# Redesigning a minibinder for an SDR family oxidoreductase

The target, an SDR family NAD(P)-dependent oxidoreductase from Pseudomonadota: MRLDGKRALVTGGTAGIGLAIARALAAEGAKVILSGRDLARAEAVAATLPDAEAIAADLSRPGDQVRLIEEVAERWPDLALLVNNAGMQVNLPATGLGDAGLADQMRAEVELNLTAPALLSLGLMPVLARQDEAAVVNITSGLAIVPKRTAPVYCATKAGLRNLTRSLRFRCEDAAPTVRMIDVVMSYVDTAMTAGRSGKKISADAAAADVLSGLRRGRDIVWVGKTRVLRWLDCLLPGLATRILRNS

The starting binder, 66 residues long: SILASFEWDGPSNDEEAIWAYLDKYIDLYENGEIDDDDEEVDAAMAAFFASLSEDQLMAILNYFPQ

A model of the two together, with the target as the first chain:
Amino acid sequence: MRLDGKRALVTGGTAGIGLAIARALAAEGAKVILSGRDLARAEAVAATLPDAEAIAADLSRPGDQVRLIEEVAERWPDLALLVNNAGMQVNLPATGLGDAGLADQMRAEVELNLTAPALLSLGLMPVLARQDEAAVVNITSGLAIVPKRTAPVYCATKAGLRNLTRSLRFRCEDAAPTVRMIDVVMSYVDTAMTAGRSGKKISADAAAADVLSGLRRGRDIVWVGKTRVLRWLDCLLPGLATRILRNS
Amino acid sequence: SILASFEWDGPSNDEEAIWAYLDKYIDLYENGEIDDDDEEVDAAMAAFFASLSEDQLMAILNYFPQ
Repeated sequence: MRLDGKRALVTGGTAGIGLAIARALAAEGAKVILSGRDLARAEAVAATLPDAEAIAADLSRPGDQVRLIEEVAERWPDLALLVNNAGMQVNLPATGLGDAGLADQMRAEVELNLTAPALLSLGLMPVLARQDEAAVVNITSGLAIVPKRTAPVYCATKAGLRNLTRSLRFRCEDAAPTVRMIDVVMSYVDTAMTAGRSGKKISADAAAADVLSGLRRGRDIVWVGKTRVLRWLDCLLPGLATRILRNS
Repeated sequence: SILASFEWDGPSNDEEAIWAYLDKYIDLYENGEIDDDDEEVDAAMAAFFASLSEDQLMAILNYFPQ
């Protein structure tokens, strides 16, 4: 996909991986729309980029999802790229069952990580399908393939998002052939959200570079950093990673 | 074939050697020289992973978040 001159919406575009993707797109000549919960913050970030605009939405809220779809379709009928990056991760305590506050957070986690990408992809499809070349980029995770104990619903939403992306790709091949559905399998990235956590991280800029390389090459699946190793491990030796993780 | 240059000498306890081997395949992918469903690469990777001990496999998995 050629990125110069393309209108791109990046959800969760004001920080972390989303901001790095937005910067990389803008550097390639894309016209970027940053979505975030706080309009003033989104506007401040957009002001740091060439040719960027801001829009506020809390995508954990169904009403905001519908409003965002309608507003984007009206204001930017040239939309050619949707990056579904907004997400959250709810961690369980090391011991105990959690509390009622976790239940509300887990509902919001499903809404933000899975429902919002689904509805934005479908709701903006009419706009994307009018473009000569368009894409939906869904930011998934290596945790969709090899889950961790502390974030079961997060891992489930990312696995669901991978399968949703695959299902919508078949639908686009039939009904919207100019729209590519792209699954980005994201690695552990060094951001404010992961600050102070141990483990090997890649930079947000390196992650964004991999995403843009996959976009330019027209890949259906983009393996960020070393996440391709997980594909080989899981697909070729099914159950092996689970057996090892169960005993760790 | 492109894979002839990446022959694995057998299992090693050295995590650096494991990642050096894997990184050759990752570089081919990133350079656009192989695709997701490359049968030769898949066969080579299946043989490589089958040659590893549980400790070596755990070292690979520990690269990714907990």

The site lies mostly near the target's C-terminus, where helices present the hydrophobic Val229, Trp232, Leu233, Leu236, Leu240 and Ile244, along with the basic Arg228, Arg231 and Arg243. Nearby loops add Tyr188, Lys200 and Lys226. The binder meets this surface with its second, third and fourth helices and a loop. Throughout, residues numbered up to 66 are the binder's, and those above 100 are the target's.

Every structure and outcome here is a computer prediction, untested at the bench. Each design is compared with the baseline, the best design up to that point.

1. The first design has proline in place of Glu15, glutamate in place of Asp42, isoleucine in place of Phe49 and aspartate in place of Gln66. In terms of predicted binding, it is a step backward. It cannot be placed reliably on the target, so its contacts are unknown. In the baseline, Glu15 pairs with Lys200 and Phe49 lies against Trp232, Leu233 and Leu237. Proline may strain the helix, and isoleucine may underfill that hydrophobic patch.

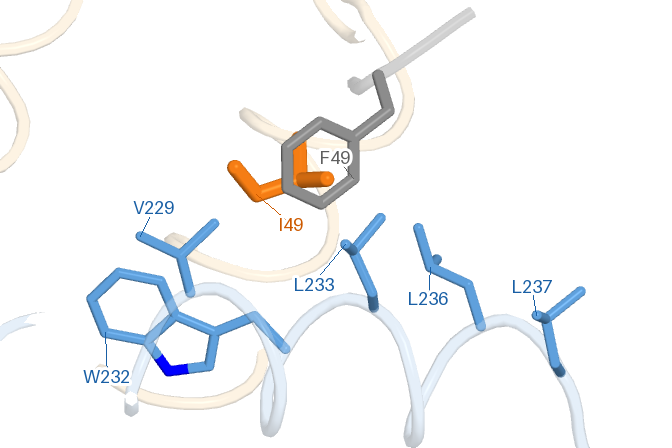
Isoleucine in place of Phe49 near Trp232, Leu233 and Leu237, with the old side chain gray, the new one orange and target residues blue. Each close-up shows one of several predicted models, with close polar atoms joined by dashes; a bond that most other predictions lack is treated as absent in the text.

2. Tryptophan in place of Asp37, with tyrosine in place of Met45, is expected to lower affinity. Again, no dependable binding mode emerges. Tryptophan cannot reproduce Asp37's salt bridge to Arg231, and a rigid tyrosine may fit Trp232 less easily than flexible methionine does.

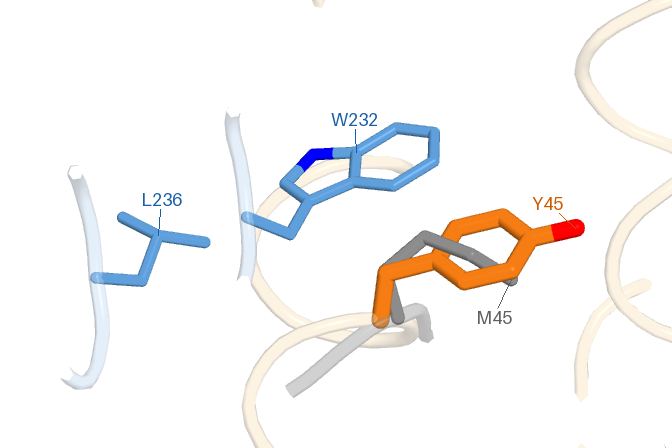
Tyrosine in place of Met45, with Trp232 and Leu236.

3. Next come valine in place of Tyr29, aspartate in place of Glu54, phenylalanine in place of Leu57 and glutamate in place of Tyr63. I'd call this a predicted loser for binding. Its position on the target is uncertain, and no single mutation can be blamed. All the replaced residues touch the target, including Tyr29, which hydrogen-bonds to Arg219 and the Ile221 backbone, and Tyr63, which rests against Lys200 and Lys226.

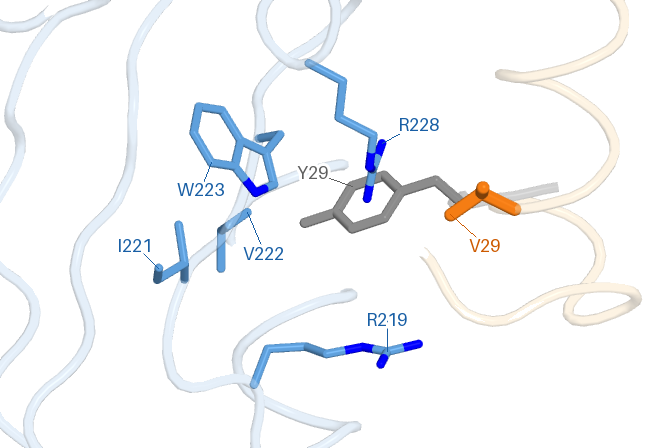
Valine in place of Tyr29, with Arg219, Ile221, Trp223 and Arg228.

4. Arginine in place of Tyr29, glycine in place of Asp42, and methionine in place of both Leu61 and Tyr63: likely a poorer binder, by prediction. There is no trustworthy complex to inspect. Arginine would bring positive charge close to Arg219 and Arg228, while glycine gives up the salt bridge to Arg231 and tends to loosen helices.

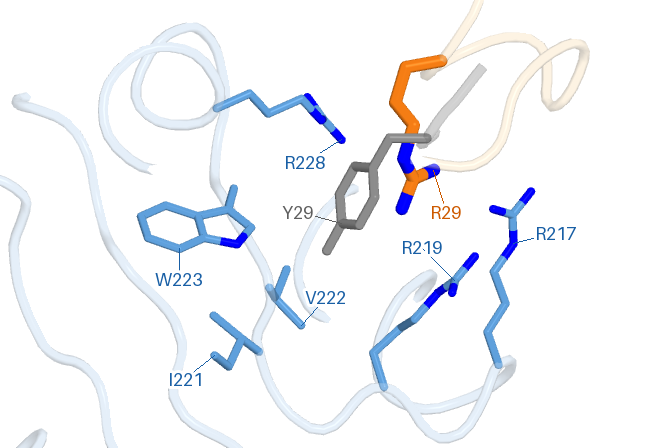
Arginine in place of Tyr29, with Arg219, Trp223 and Arg228.

5. Valine in place of Tyr29, arginine in place of Glu30, lysine in place of Ala46 and leucine in place of Met58 together appear beneficial to modelled binding. Glu30 sits near the like-charged Asp210, and Arg30 turns that repulsion into a salt bridge, a plausible source of the gain. Lys46 reaches Trp232 and Leu236, whereas alanine only grazes Leu236, and Leu58 keeps hold of Ile244. Val29 gives up tyrosine's hydrogen bonds but still touches Arg228. All four mutations enter the baseline.

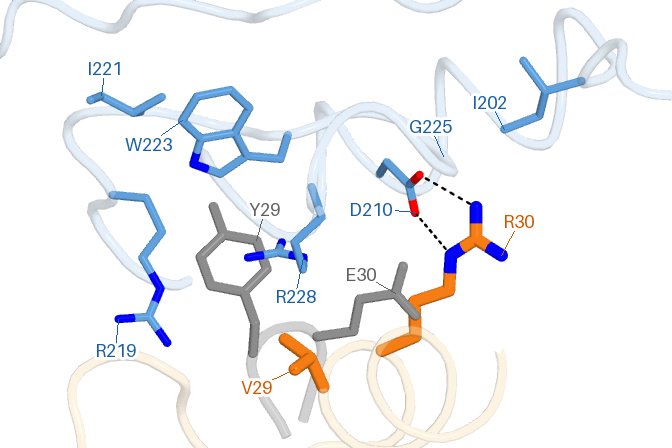
Valine in place of Tyr29 and arginine in place of Glu30, with Asp210, Arg219 and Arg228.

6. This design has lysine in place of Leu22 and glycine in place of Asp42. My guess from the prediction is that it weakens binding greatly. It finds no convincing position on the target. Leu22 covers Val229, a nonpolar neighbor that probably suits a charged side chain poorly, and glycine leaves no side chain to meet Trp232, which Asp42 now touches.

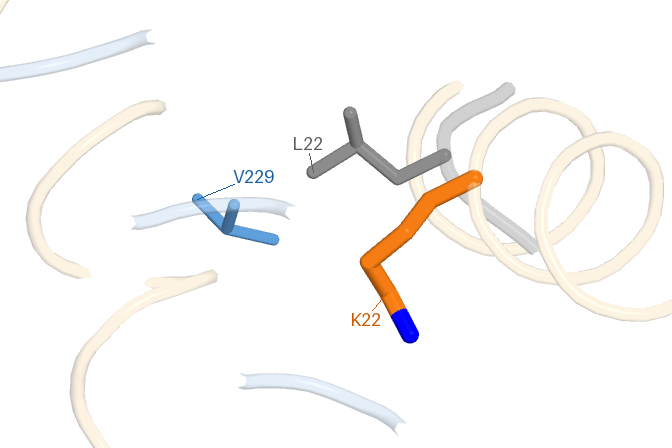
Lysine in place of Leu22, with Val229.

7. In terms of predicted binding, isoleucine in place of Tyr25, methionine in place of Asp42 and leucine in place of Pro65 make a large improvement. Where proline touches Tyr188, Leu65 reaches Val146, Lys148 and Leu245. Met42 lies against Leu236, and Ile25 stays on Trp232 without tyrosine's hydrogen bond. Elsewhere, Arg30 gains a hydrogen bond to the Gly225 backbone. Better hydrophobic matching may explain the gain, though the credit is shared. All three mutations carry forward.

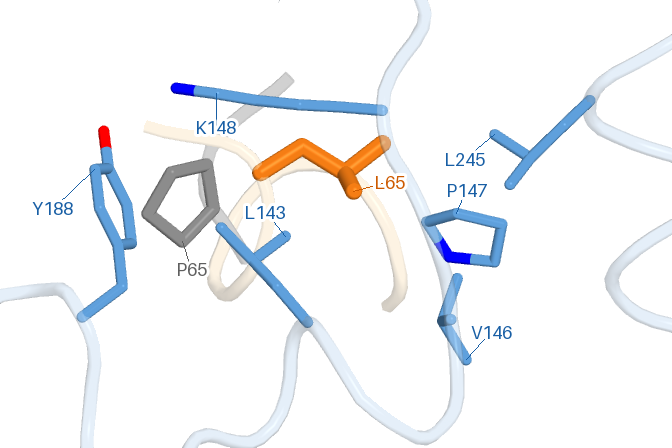
Leucine in place of Pro65, with Val146, Lys148, Tyr188 and Leu245.

8. Tyrosine in place of Asp23, glutamate in place of Asp37, isoleucine in place of Met42 and serine in place of Leu58 are expected to lower affinity sharply. Tyr23 trades the salt bridge with Lys226 for a hydrogen bond and side-chain contact, and Glu37 only brushes Arg231 despite keeping its charge. Ile42 loses Leu236, while the small, polar Ser58 hardly reaches Ile244. Charge pairing and hydrophobic cover both seem to suffer.

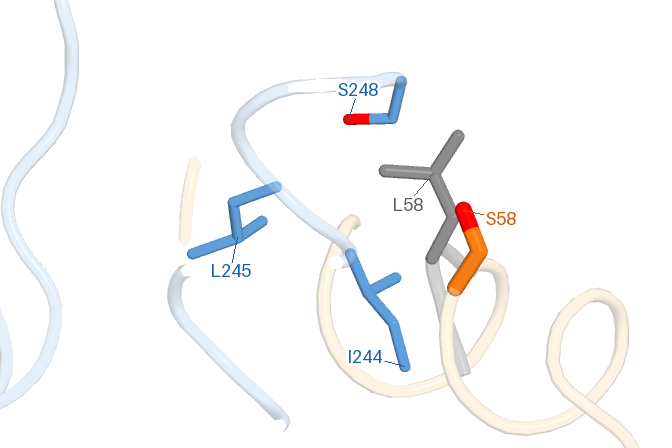
Serine in place of Leu58, with Ile244, Leu245 and Ser248.

9. Now take tryptophan in place of both Ile26 and Asp36, plus histidine in place of Leu65. I'd call this a heavy loser for predicted binding. Trp26 meets Arg228 instead of Lys226 and Trp232. Trp36 forfeits aspartate's salt bridges to Arg228 and Arg231 and its hydrogen bond to Trp232. His65 adds hydrogen bonds to the backbone of Val146 and Pro147, apparently too little compensation.

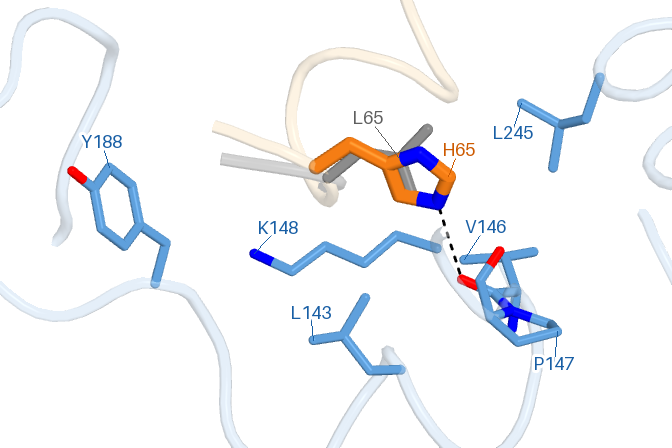
Histidine in place of Leu65, with Val146, Pro147, Lys148 and Leu245.

10. Phenylalanine in place of both Tyr63 and Gln66, with methionine in place of Phe64: likely a far poorer binder, as modelled. Met64 retains Lys226, Val229 and Leu230 but loses Thr227, Phe66 meets Lys148 instead of Tyr188, and Phe63 adds Lys200. Farther away, Asp37 loses its salt bridge to Arg231. These modest shifts don't fully explain so large a drop.

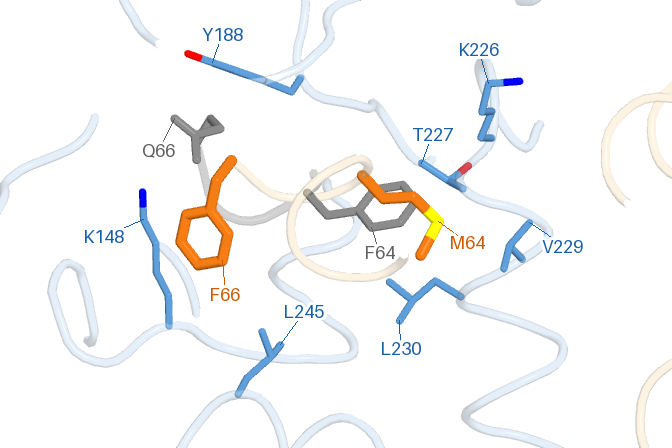
Methionine in place of Phe64 and phenylalanine in place of Gln66, with Lys148, Tyr188, Thr227 and Leu230.

11. Valine in place of Leu22, isoleucine in place of Leu58 and lysine in place of Leu65 appear strongly detrimental to computed binding. Val22 still touches Val229, but Ile58 leaves Ile244 and Ser248 and merely skims Leu240 and Asn247. Lys65 hydrogen-bonds to Ser248 while abandoning Val146 and Leu245. The fourth helix seems to lose hydrophobic grip.

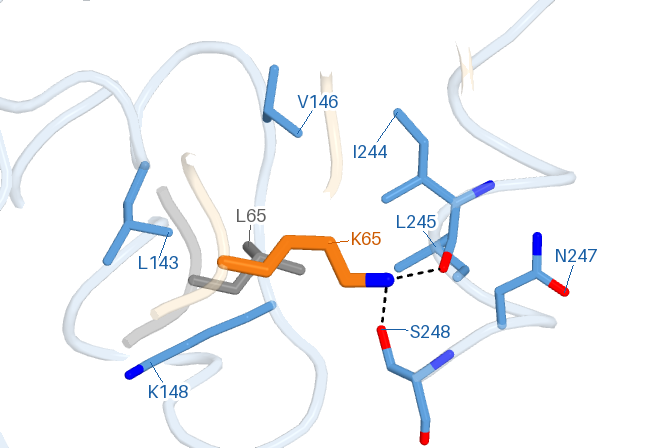
Lysine in place of Leu65, with Val146, Lys148, Leu245 and Ser248.

12. Here we have methionine in place of Ile25, lysine in place of Glu54, leucine in place of Tyr63 and tyrosine in place of Phe64. Going by the prediction, my guess is that binding weakens considerably. Met25 keeps Trp232, but neither Lys54 nor Leu63 holds a lasting contact, and lysine may be repelled by Arg243. Tyr64 gains a backbone hydrogen bond with Lys226 but loses Thr227 and Leu230, perhaps because its hydroxyl is awkward to bury.

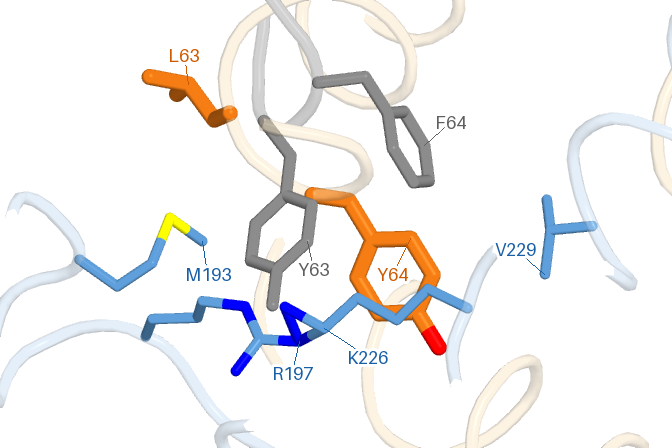
Tyrosine in place of Phe64 and leucine in place of Tyr63, with Arg197, Lys226 and Val229, and the old binder laid onto the new pose.

13. In terms of predicted binding, tyrosine in place of Trp19, glutamine in place of both Asp36 and Met45, and valine in place of Leu58 are a long step backward. The complex is too uncertain to read. Neutral glutamine cannot replace Asp36's salt bridges, and the other mutations put smaller or more polar groups where the baseline covers Val229, Trp232 and Ile244.

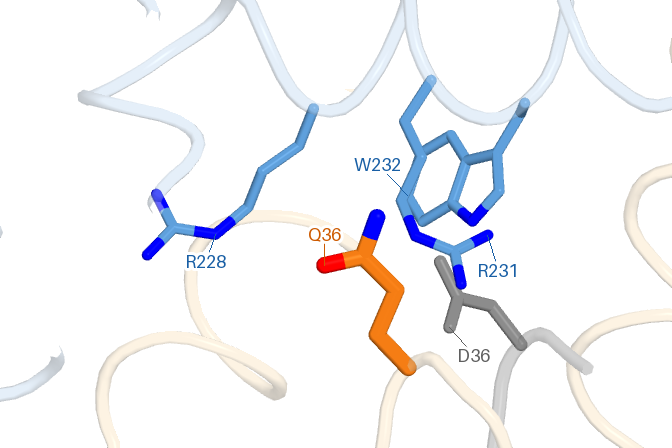
Glutamine in place of Asp36, with Arg228, Arg231 and Trp232.

14. Tyrosine in place of Val29, aspartate in place of Met42, phenylalanine in place of Tyr63 and asparagine in place of Leu65 are expected to cut affinity steeply. The first two restore starting residues, though Tyr29 does not recover its hydrogen bonds. Asp42 pairs with Arg231 while Asp37 stops doing so, and Phe63 again adds Lys200. Asn65 keeps only Lys148, so lost cover of Val146 and Leu245 is a plausible cost.

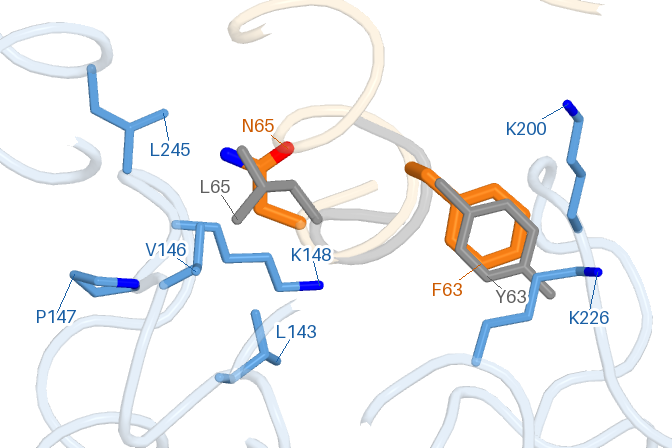
Asparagine in place of Leu65 and phenylalanine in place of Tyr63, with Val146, Lys148, Lys226 and Leu245.

15. With phenylalanine in place of Leu57, lysine in place of Leu58 and aspartate in place of Tyr63, I'd call the design a big loser for modelled binding. Phe57 extends its reach to Leu233 and Leu237, but Lys58 loses Ser248, and Asp63 leaves Lys226 for faint contact with Arg197 and Lys200. An acid near basic residues does not guarantee a salt bridge.

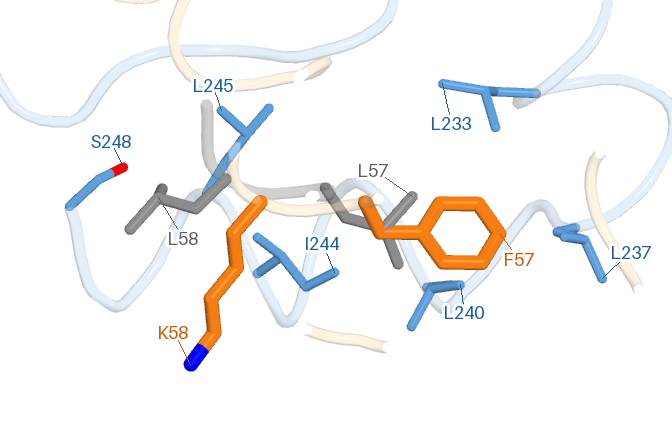
Phenylalanine in place of Leu57 and lysine in place of Leu58, with Leu233, Leu237, Ile244 and Ser248.

16. Tyrosine in place of both Leu57 and Leu65, with methionine in place of Tyr63: likely a much poorer binder, as computed. Tyr57 adds Leu233 and Leu237, Tyr65 reaches Leu143 and hydrogen-bonds to the Val146 backbone, and Met63 swaps Lys226 for Lys200. As in design 15, the links from Asp37 to Arg231 and from Lys46 to Leu237 disappear, so the extra bulk may be shifting the binder.

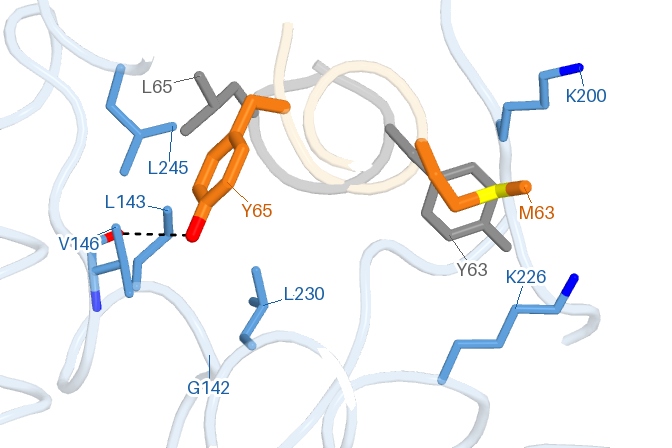
Tyrosine in place of Leu65 and methionine in place of Tyr63, with Leu143, Val146, Lys200 and Lys226.

17. Aspartate in place of Glu54, with glutamate in place of Gln56, appears beneficial to predicted binding. In the baseline, Glu54 touches only Ile244. Asp54 keeps that contact and restores the salt bridge to Arg243 seen in the starting design. Position 56 makes no lasting contact either way, so the bridge is the likelier explanation, although extra negative charge may also suit this basic site. Both mutations join the baseline.

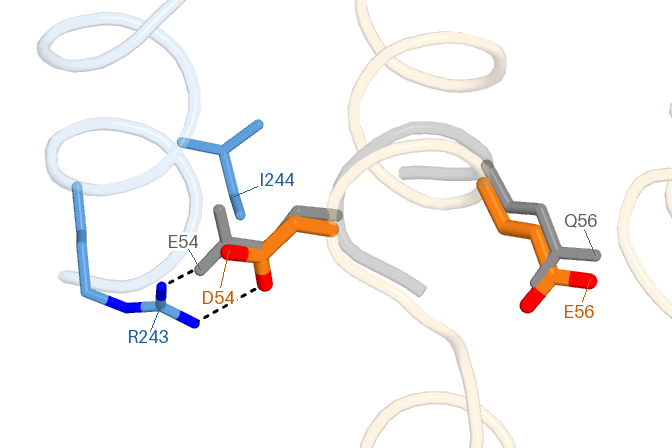
Aspartate in place of Glu54 and glutamate in place of Gln56, with Arg243 and Ile244.

18. This design carries glutamine in place of Arg30, isoleucine in place of Leu58 and valine in place of Leu65. My guess, based on the modelling, is that it weakens binding substantially. Gln30 makes a backbone hydrogen bond with Arg217 but gives up the salt bridge to Asp210. Ile58 loses Ser248 and Val65 loses Lys148, which suggests that shape and reach matter even among hydrophobic side chains.

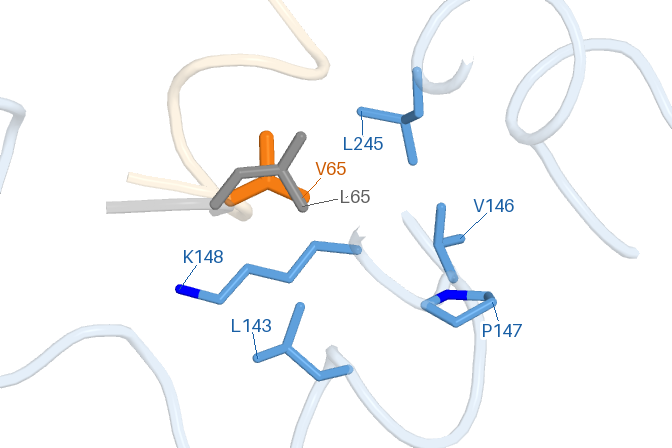
Valine in place of Leu65, with Val146, Lys148 and Leu245.

The best design overall is design 17, which combines its own mutations with those of designs 5 and 7. It is predicted to bind far better than the starting binder, with a confidently modelled interface.

Its sequence: SILASFEWDGPSNDEEAIWAYLDKIIDLVRNGEIDDDDEEVMAAMKAFFASLSDDELLAILNYFLQ

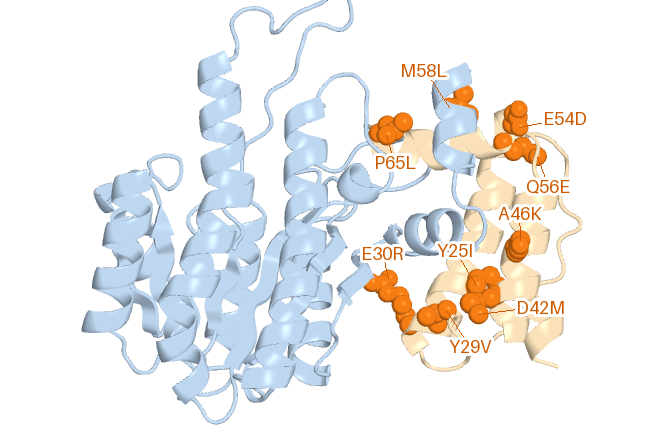
The whole final complex, with the target pale blue, the binder pale orange and side chains that differ from the start as orange spheres.

## What this target wants from a binder

The predictions favor broad hydrophobic cover of the target's C-terminal helices. Trp19, Leu22 and Phe64 gather around Val229, while Ile25, Ile26, Met45 and Phe49 surround Trp232. Met42 and Lys46 cover Leu236, and the leucines at 57, 58, 61 and 65 run along Leu240, Ile244 and Leu245.

Around that core, they favor complementary charges: Asp23 for Lys226, Arg30 for Asp210, Asp36 for Arg228 and Arg231, Asp37 for Arg231, and Asp54 for Arg243. They also favor keeping Tyr63, which rests on Lys226 and hydrogen-bonds to the Lys200 backbone in the final complex.

The predictions argue against removing those charges, putting glycine at 42, enlarging Leu57 to an aromatic, or replacing Tyr63, Phe64, Leu58 or Leu65, even with close relatives. New hydrogen bonds at 65 never rescue a design. Because every mutation comes with others, these preferences are inferred from combinations, and none is established for a single residue.